# Reading a nanobody interface on an N-acetyltransferase domain, one mutation at a time

The surface covered here is a largely greasy patch, edged with charged residues, on an N-acetyltransferase domain-containing protein from Sphingomonadaceae (possibly one domain of a longer protein). The binder is a 120-residue nanobody. Structures and outcomes alike are computed, not measured in an assay, so whether any of these designs really binds is unknown.

Target sequence: MSRTRVEIVRASPAHVGRIASRMRQVDRMECAAFGHGAKDALRRGLIESCEAWTAKIDDVPVAMFGCVTVSAIEGEGRPWFLGTDAVYRRGADMLRIGPVIIDKMLDSRRELRNLVASGNGRAIRLLERWGFTVEEGEQMIGGLAFREFWMKRDV

Starting binder sequence: QVQLQESGGGLVQPGGSLRLSCAASGSISNLLQMGWYRQAPGKQREQVATITSGGSTNYADSVKGRFTISRDNAKNTVYLQMNSLKPEDTAVYYCNALKLTGLFYVEQSWGQGTQVTVSS

Predicted complex (target, then binder):
Amino acid sequence: MSRTRVEIVRASPAHVGRIASRMRQVDRMECAAFGHGAKDALRRGLIESCEAWTAKIDDVPVAMFGCVTVSAIEGEGRPWFLGTDAVYRRGADMLRIGPVIIDKMLDSRRELRNLVASGNGRAIRLLERWGFTVEEGEQMIGGLAFREFWMKRDV
Amino acid sequence: QVQLQESGGGLVQPGGSLRLSCAASGSISNLLQMGWYRQAPGKQREQVATITSGGSTNYADSVKGRFTISRDNAKNTVYLQMNSLKPEDTAVYYCNALKLTGLFYVEQSWGQGTQVTVSS
Repeated sequence: MSRTRVEIVRASPAHVGRIASRMRQVDRMECAAFGHGAKDALRRGLIESCEAWTAKIDDVPVAMFGCVTVSAIEGEGRPWFLGTDAVYRRGADMLRIGPVIIDKMLDSRRELRNLVASGNGRAIRLLERWGFTVEEGEQMIGGLAFREFWMKRDV
Repeated sequence: QVQLQESGGGLVQPGGSLRLSCAASGSISNLLQMGWYRQAPGKQREQVATITSGGSTNYADSVKGRFTISRDNAKNTVYLQMNSLKPEDTAVYYCNALKLTGLFYVEQSWGQGTQVTVSS
């Protein structure tokens, strides 16, 4: 059997093209609802995030993710994740890796909060397994229904 | 910062019509979406109608077919044409603007609200 490893590295501009060309349709739709093409969304995430990472499988970039700090004083961050089908076929690895990354995002922040498309069922299940609250209420943004998700650090 | 000025609310009988206006001013670059919300006494604020910068619209099921949102880009103004009004449409109507400030993050701006009362 071929050995397959999920590696997490710092995100770089070199990772954008491979991920963008193979991005999941629901992730593309989330980007489009906010007025971004897949490449533009990844570039903005890379530039705007205090921390950004890339997941690789067999040295191939398959997802990019990070956190944008929106209020340093209030400790508020906006986590994001844009990926391919390949990374979602590695659910056990994502369940193991996610808590480590989320803990790093909370090192300098009190709250993580963002939006996920209501139709992004696999992302929603991961968020819930990672301990986020995903609100039932929906909001239409850019023609797509979104649900808010959040996690707060206990003091 | 975006400032929103609403007008056009009032008292109307069931089956009547009203047209709400919301003029946006201030730092209005990067507006993603404008829309209308409403809040009846004792209820949560709900999204009624939205229009994106590209012109796409969405409506709550309870108002679909009766309400029409539109935009005048030259005036930075959105309108809500409300036809066939029902007593359950009674609420304070708030204009809302979403300004893009991050990858999947928007800042919201709100008007002061305008009362719409539909009474038999």

Numbering runs sequentially along each chain, not by an antibody scheme.

On the target, Phe34, Trp80 and Leu82 form the greasy center, with Glu30, Glu48 and Arg78 supplying charge around it. Met140, Ile141 and Gly142 make up another edge. In the starting model, the binder's CDR3 covers the center: Phe104 packs against Glu30, Cys31, Phe34, Trp80 and Leu82, while Leu103 sits on Ala41 and Trp80. CDR1 and CDR2 mostly cover the Met140 edge, helped by framework residue Gln47.

Each mutant below is compared with the baseline, meaning the best design so far. Try guessing each result before reading on.

## 1. N58Y/Y105R

Asn58 in CDR2 packs on the target's Met140. Tyr105 in CDR3 packs on Val70 and Arg78.

Modeling suggests that, upon N58Y/Y105R, the binder gains affinity for the target. This mutant becomes the baseline. Tyr58 still packs on Met140, Arg105 places a like charge near Arg78, and the binder's Leu100 now reaches His36. The larger aromatic surface at 58 may help, but the two mutations can't be separated here.

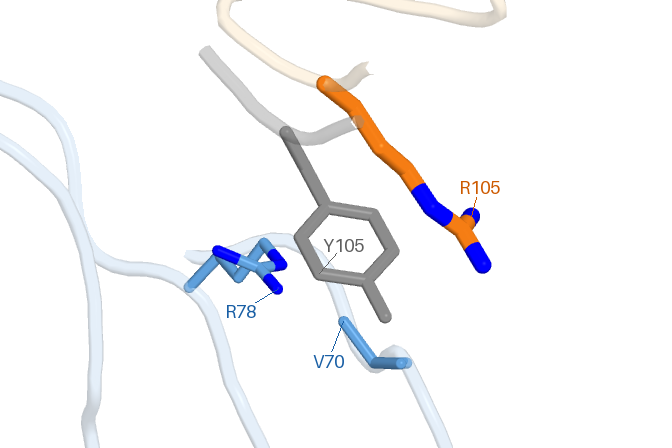
Close-up of Y105R near target residues Val70 and Arg78, with the old side chain gray, the new one orange and the target's residues blue. Dashes in these pictures mark polar contacts in a single prediction; the discussion ignores those that don't recur across predictions.

## 2. L32V

Leu32 in CDR1 packs on the target's Phe34.

Carrying L32V, the binder is probably a much weaker binder than the baseline, which stays in place. The model no longer settles on a reliable placement, so there are no contacts to compare. Valine is shorter than leucine, and may simply cover Phe34 less well.

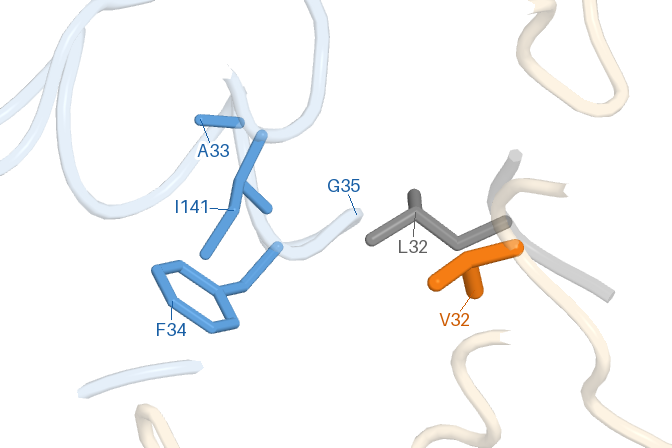
Close-up of L32V with target residues Ala33, Phe34, Gly35 and Ile141.

## 3. Y58F/F104I

Tyr58 packs on Met140. Phe104 is the CDR3 residue in the greasy center, touching Glu30, Cys31, Phe34, Trp80 and Leu82.

Once Y58F/F104I is in the sequence, affinity is predicted to be far lower, and the baseline is kept. Again the model gives no trustworthy interface. One mutation removes a hydroxyl and the other an aromatic ring; losing the ring from the center is a plausible problem, but this pair doesn't show which change matters.

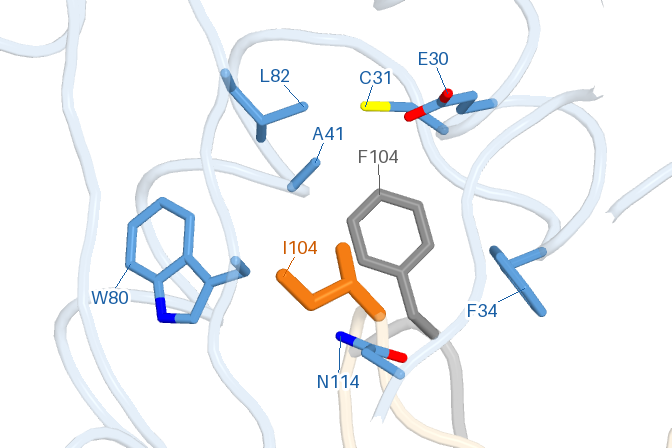
Close-up of F104I with target residues Glu30, Cys31, Phe34, Ala41, Trp80, Leu82 and Asn114.

## 4. Q33F

Gln33 in CDR1 uses its side chain to hydrogen-bond to the target's backbone at Met140 and Gly142.

Variant Q33F behaves in the model as a badly compromised binder, so the baseline doesn't change. The predicted interface is too uncertain to read. The likely reason is that phenylalanine's side chain can't make hydrogen bonds to replace those of glutamine.

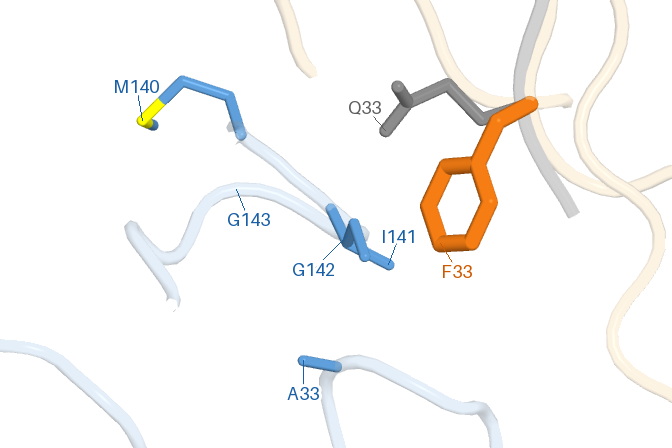
Close-up of Q33F, laid onto the earlier design's pose, with target residues Ala33, Met140, Ile141, Gly142 and Gly143.

## 5. F104Y

This mutation adds only a hydroxyl to Phe104, the residue packed against Glu30, Cys31, Phe34, Trp80 and Leu82.

F104Y on the target: probable impairment, and a large one. The baseline stands. Tyr104 gains a hydrogen bond to Glu30 and keeps its packing except on Cys31. The contacts look nearly as good, so they don't explain the size of the drop. Perhaps, in this setting, placing a polar group in a greasy site costs more than the new bond returns.

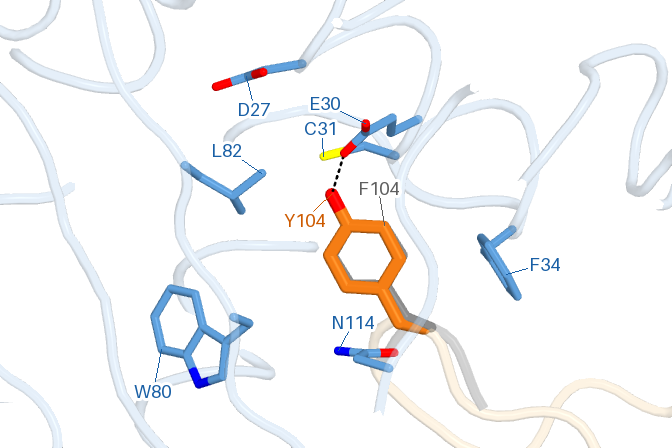
Close-up of F104Y with target residues Asp27, Glu30, Cys31, Phe34, Trp80, Leu82 and Asn114.

## 6. L103F

Leu103 in CDR3 packs on Ala41 and Trp80, and its backbone hydrogen-bonds to Glu48.

Modeling suggests that, upon L103F, the binder loses affinity for the target, so this mutant isn't carried forward. Yet Phe103 touches more: Ala41, Arg44, Gly45, Glu48 and Trp80, with the backbone bond to Glu48 intact. Next door, Phe104 gains His36 but loses Trp80. The bulkier ring may be crowding its neighbor out of a good position.

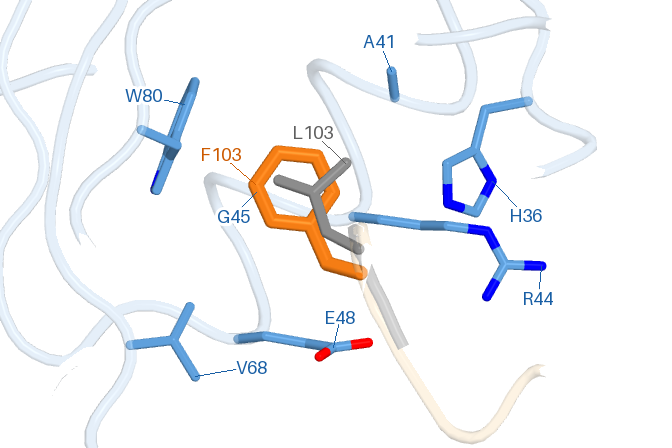
Close-up of L103F with target residues His36, Ala41, Arg44, Gly45, Glu48, Val68 and Trp80.

## 7. Y58R

Tyr58 packs on Met140 from CDR2.

Carrying Y58R, the binder is probably far weaker than the baseline, which remains. No dependable placement comes out of the model. A positive charge is likely a poor substitute for an aromatic ring against the uncharged Met140.

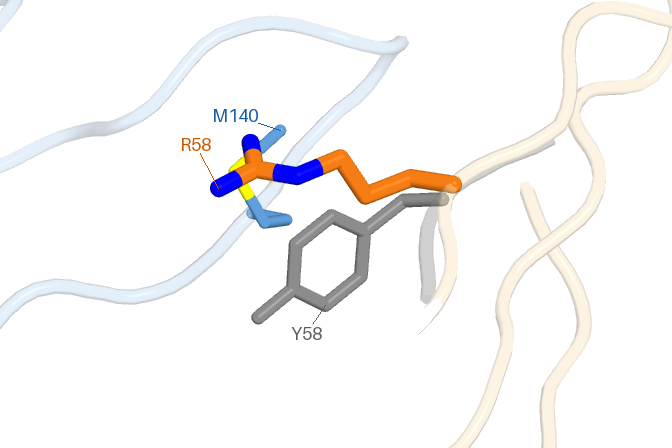
Close-up of Y58R with target residue Met140.

## 8. L32F/L103G

Leu32 packs on Phe34. Leu103 packs on Ala41 and Trp80, with its backbone bonded to Glu48.

Once L32F/L103G is in the sequence, affinity is expected to be far lower, and the baseline holds. The interface is not predicted reliably. Glycine has no side chain to cover Ala41 and Trp80, which may well hurt, but the share due to L32F is unknown.

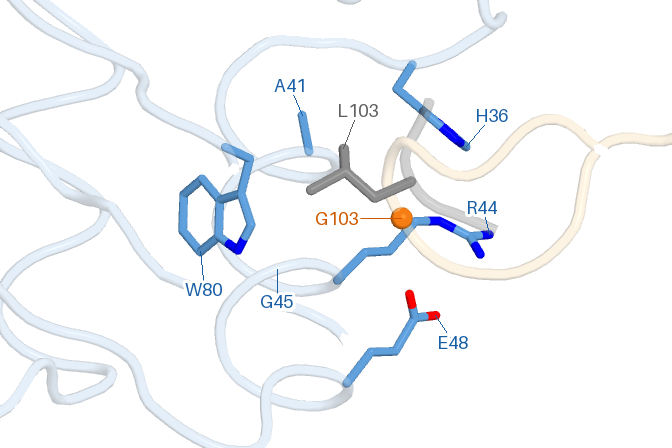
Close-up of L103G with target residues His36, Ala41, Arg44, Gly45, Glu48 and Trp80.

## 9. L98W/F104V

Leu98 in CDR3 packs on Ile141. Phe104 still fills the greasy center.

Variant L98W/F104V behaves in the model as a severely compromised binder, and is dropped. There is no reliable interface to inspect. Tryptophan is much bulkier than leucine, and valine is smaller than phenylalanine and lacks its ring. Either change could be at fault.

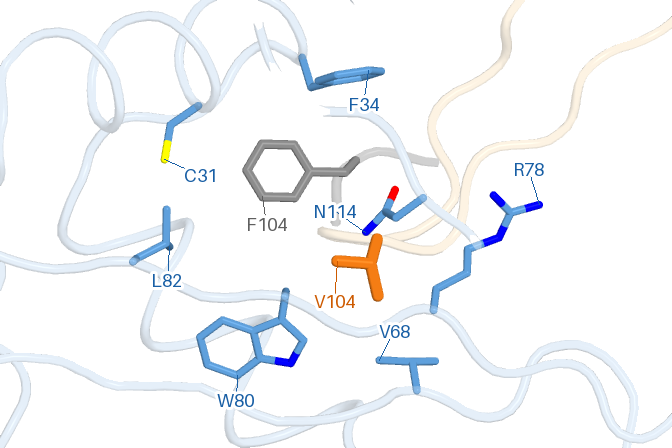
Close-up of F104V with target residues Cys31, Phe34, Val68, Arg78, Trp80, Leu82 and Asn114.

## 10. L98D

This mutation changes Leu98 alone, the residue packed on Ile141.

L98D on the target: probable impairment, again large. The baseline is unchanged. Asp98 keeps no stable contact with the target. That fits simple chemistry: a charged side chain is a poor partner for greasy Ile141.

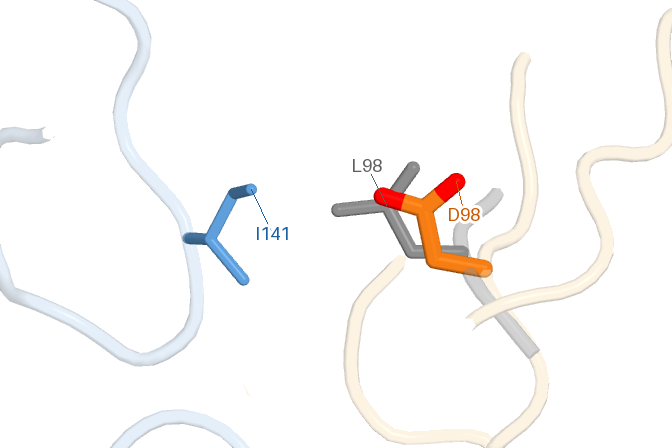
Close-up of L98D with target residue Ile141.

## 11. G54D

Gly54 in CDR2 has no lasting contact with the target.

Modeling suggests that, upon G54D, the binder gains affinity for the target, and this mutant becomes the baseline. Asp54 doesn't make a lasting contact either. The one change noted elsewhere is that Arg105 no longer sits as an unfavorable like charge beside Arg78. That may contribute, but the contacts don't really explain the gain.

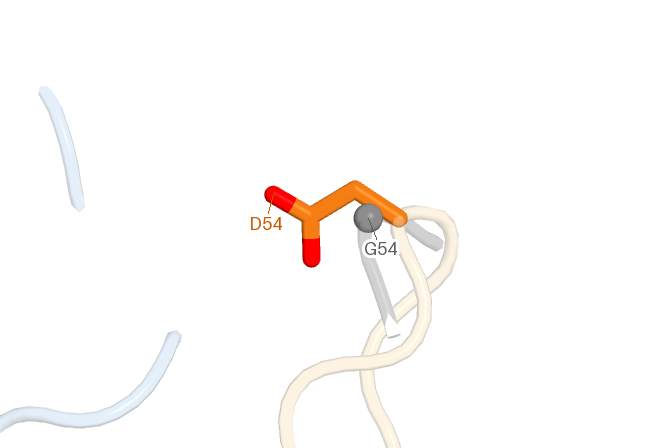
Close-up of G54D, where no target residue is close enough to be drawn.

## 12. L103V

Leu103 still packs on Ala41 and Trp80, with its backbone bonded to Glu48.

Carrying L103V, the binder is probably weaker than the baseline, which stays. Val103 packs on Ala41 and Arg44 and keeps the backbone bond, but loses Trp80. Arg105 is back near Arg78 as a like charge, and Phe104 loses a backbone hydrogen bond to Arg78. Valine is probably too short to cover Trp80.

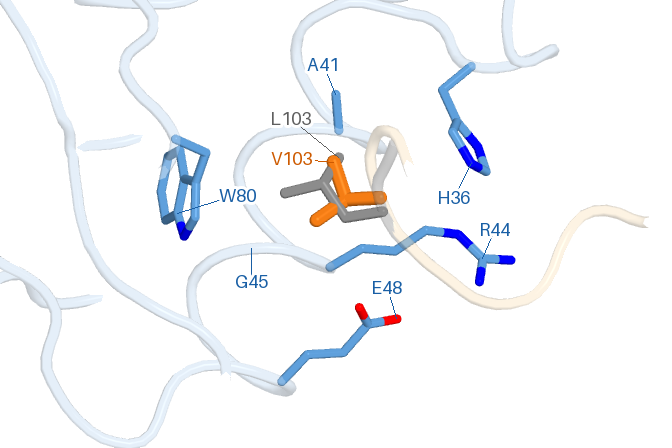
Close-up of L103V with target residues His36, Ala41, Arg44, Gly45, Glu48 and Trp80.

## 13. R105Y

Arg105 now packs on the target's Arg78. This mutation restores the starting tyrosine.

Once R105Y is in the sequence, affinity is predicted to be essentially unchanged, so the baseline is kept. Tyr105 packs on both Val70 and Arg78, but Thr52 loses Gly142 and Phe104 loses its backbone bond to Arg78. These changes may cancel out. The result also hints that N58Y did most of the work in the first mutant, although the background now includes Asp54.

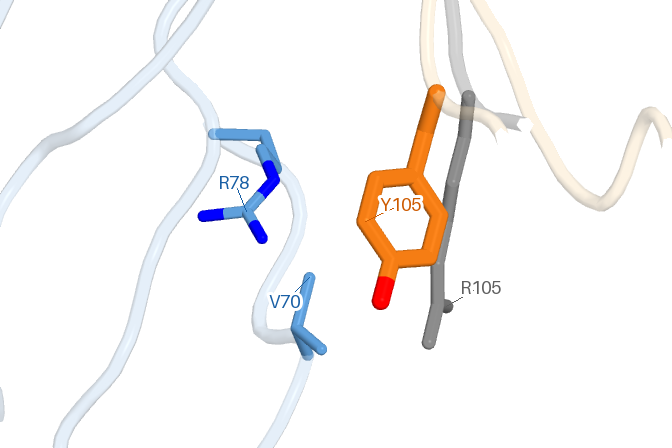
Close-up of R105Y with target residues Val70 and Arg78.

## 14. Q33F/T52N

Gln33 bonds to the backbone of Met140 and Gly142. Thr52 in CDR2 packs on Gly142.

Variant Q33F/T52N behaves in the model as a heavily compromised binder, and the baseline stays. The model can't place the interface with any certainty. Losing glutamine's hydrogen bonds is the likelier cause, since Q33F alone also fares badly; the effect of T52N remains unresolved.

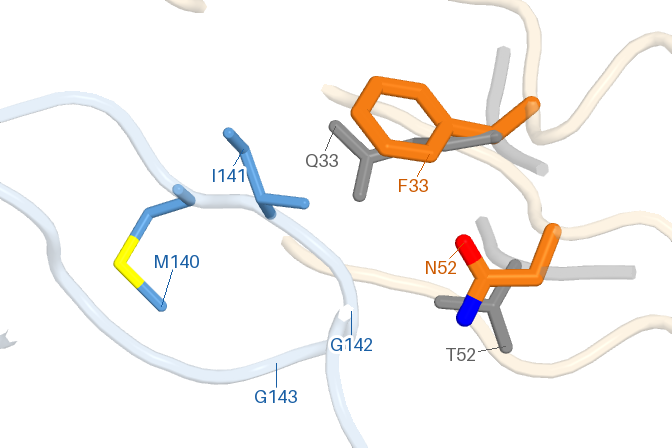
Close-up of Q33F and T52N with target residues Met140, Ile141, Gly142 and Gly143.

## 15. L103M

Leu103 keeps its packing on Ala41 and Trp80 and its backbone bond to Glu48.

L103M on the target: probable impairment, and a large one, so the baseline is retained. Met103 packs on Arg44, Gly45 and Trp80 and keeps the backbone bond, but loses Ala41. That is a modest change for so large a drop. Methionine's greater flexibility may add a cost, but the contacts don't settle it.

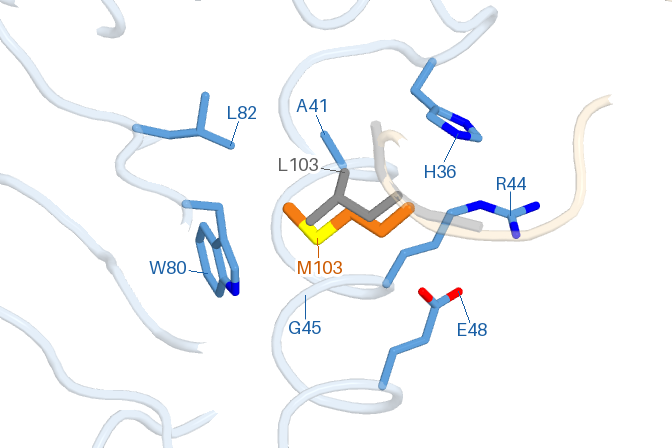
Close-up of L103M with target residues His36, Ala41, Arg44, Gly45, Glu48, Trp80 and Leu82.

## 16. L32V

This is the second mutant's change, now tested in the newer baseline. Leu32 still packs on Phe34.

Modeling suggests that, upon L32V, the binder loses much of its affinity for the target, and the baseline survives. Val32 has no stable contact with the target, and Phe104 loses its backbone bond to Arg78. The shorter side chain again seems unable to cover Phe34.

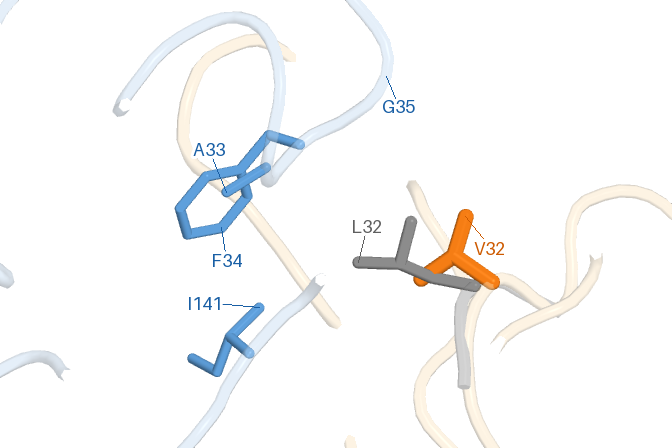
Close-up of L32V with target residues Ala33, Phe34, Gly35 and Ile141.

## 17. R105G

Arg105 packs on Arg78.

Carrying R105G, the binder is probably stronger than the baseline, and it takes over that role. Gly105 makes only slight contact with Phe34 and Arg78. The backbone bond to Arg78 passes from Phe104 to Leu103. Removing a positive charge beside Arg78 may help, but uncharged Tyr105 brought no gain, so glycine's small size probably matters too.

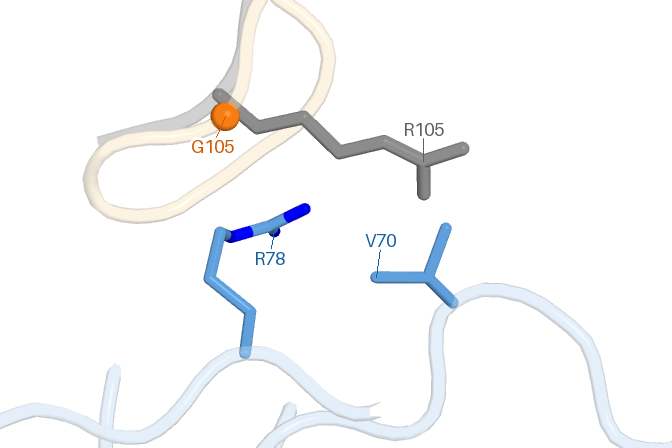
Close-up of R105G with target residues Val70 and Arg78.

## 18. T101S/L103F/F104Y

Thr101 in CDR3 makes slight contact with Arg78. Leu103 packs on Ala41 and Trp80, with backbone bonds to Glu48 and Arg78. Phe104 packs on Glu30, Cys31, Phe34, Trp80 and Leu82.

Once T101S/L103F/F104Y is in the sequence, affinity is predicted to be higher, and this mutant becomes the baseline. Ser101 hydrogen-bonds to Arg78. Phe103 packs on His36, Ala41, Arg44, Gly45, Glu48, Val68 and Trp80, with backbone bonds to His36 and Glu48. Tyr104 hydrogen-bonds to Glu30 and to the backbone of Leu115, packs on Glu30, Phe34 and Asn114, and makes a backbone bond to Asn114. Val106 adds a backbone bond to Arg78.

L103F and F104Y each lost when tried alone in earlier baselines. Perhaps they suit each other, with Phe103 covering the greasy surface while Tyr104 finds polar partners. The earlier loop changes may also matter, and no mutant isolates T101S.

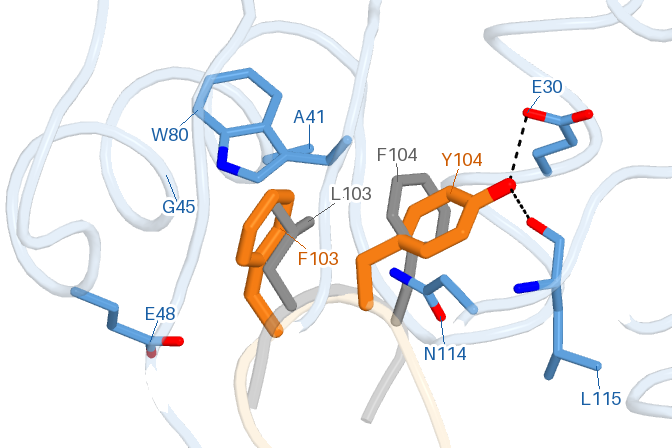
Close-up of L103F and F104Y with target residues Glu30, Ala41, Gly45, Glu48, Trp80, Asn114 and Leu115.

## The overall best, and what this target wants

The last mutant is the best design overall, predicted to be far better than the start, with a confidently modeled interface.

Final binder sequence: QVQLQESGGGLVQPGGSLRLSCAASGSISNLLQMGWYRQAPGKQREQVATITSDGSTYYADSVKGRFTISRDNAKNTVYLQMNSLKPEDTAVYYCNALKLSGFYGVEQSWGQGTQVTVSS

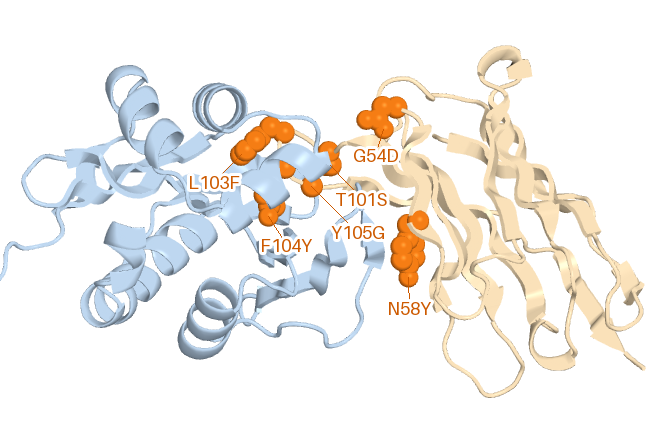
The whole final complex, with the target pale blue, the binder pale orange and the side chains that differ from the start shown as orange spheres.

The predictions favor a greasy CDR3 core with polar contacts around it. Position 103 needs a side chain that covers Trp80 and Ala41. Leucine does this well beside Phe104; valine and methionine do worse. Phenylalanine pays off only in the combination with Tyr104 and Ser101, so treat 103 and 104 as a pair. At 104, keep an aromatic ring: both mutants without one fared badly, though each carried a second change.

Around that core, position 32 favors leucine against Phe34, since valine failed twice. Position 98 favors a greasy side chain against Ile141 and rejects aspartate. Position 33 should stay glutamine, whose side chain bonds to the backbone of Met140 and Gly142. Position 58 seems to favor tyrosine against Met140, and arginine there does badly.

Near Arg78, avoid adding positive charge or bulk at 105, where glycine is predicted to beat both arginine and tyrosine. Asp54 also helps, for reasons the contacts don't show. The broader lesson is that counting contacts isn't enough: a mutation can touch more of the target and still lose, and its value can depend on its neighbors.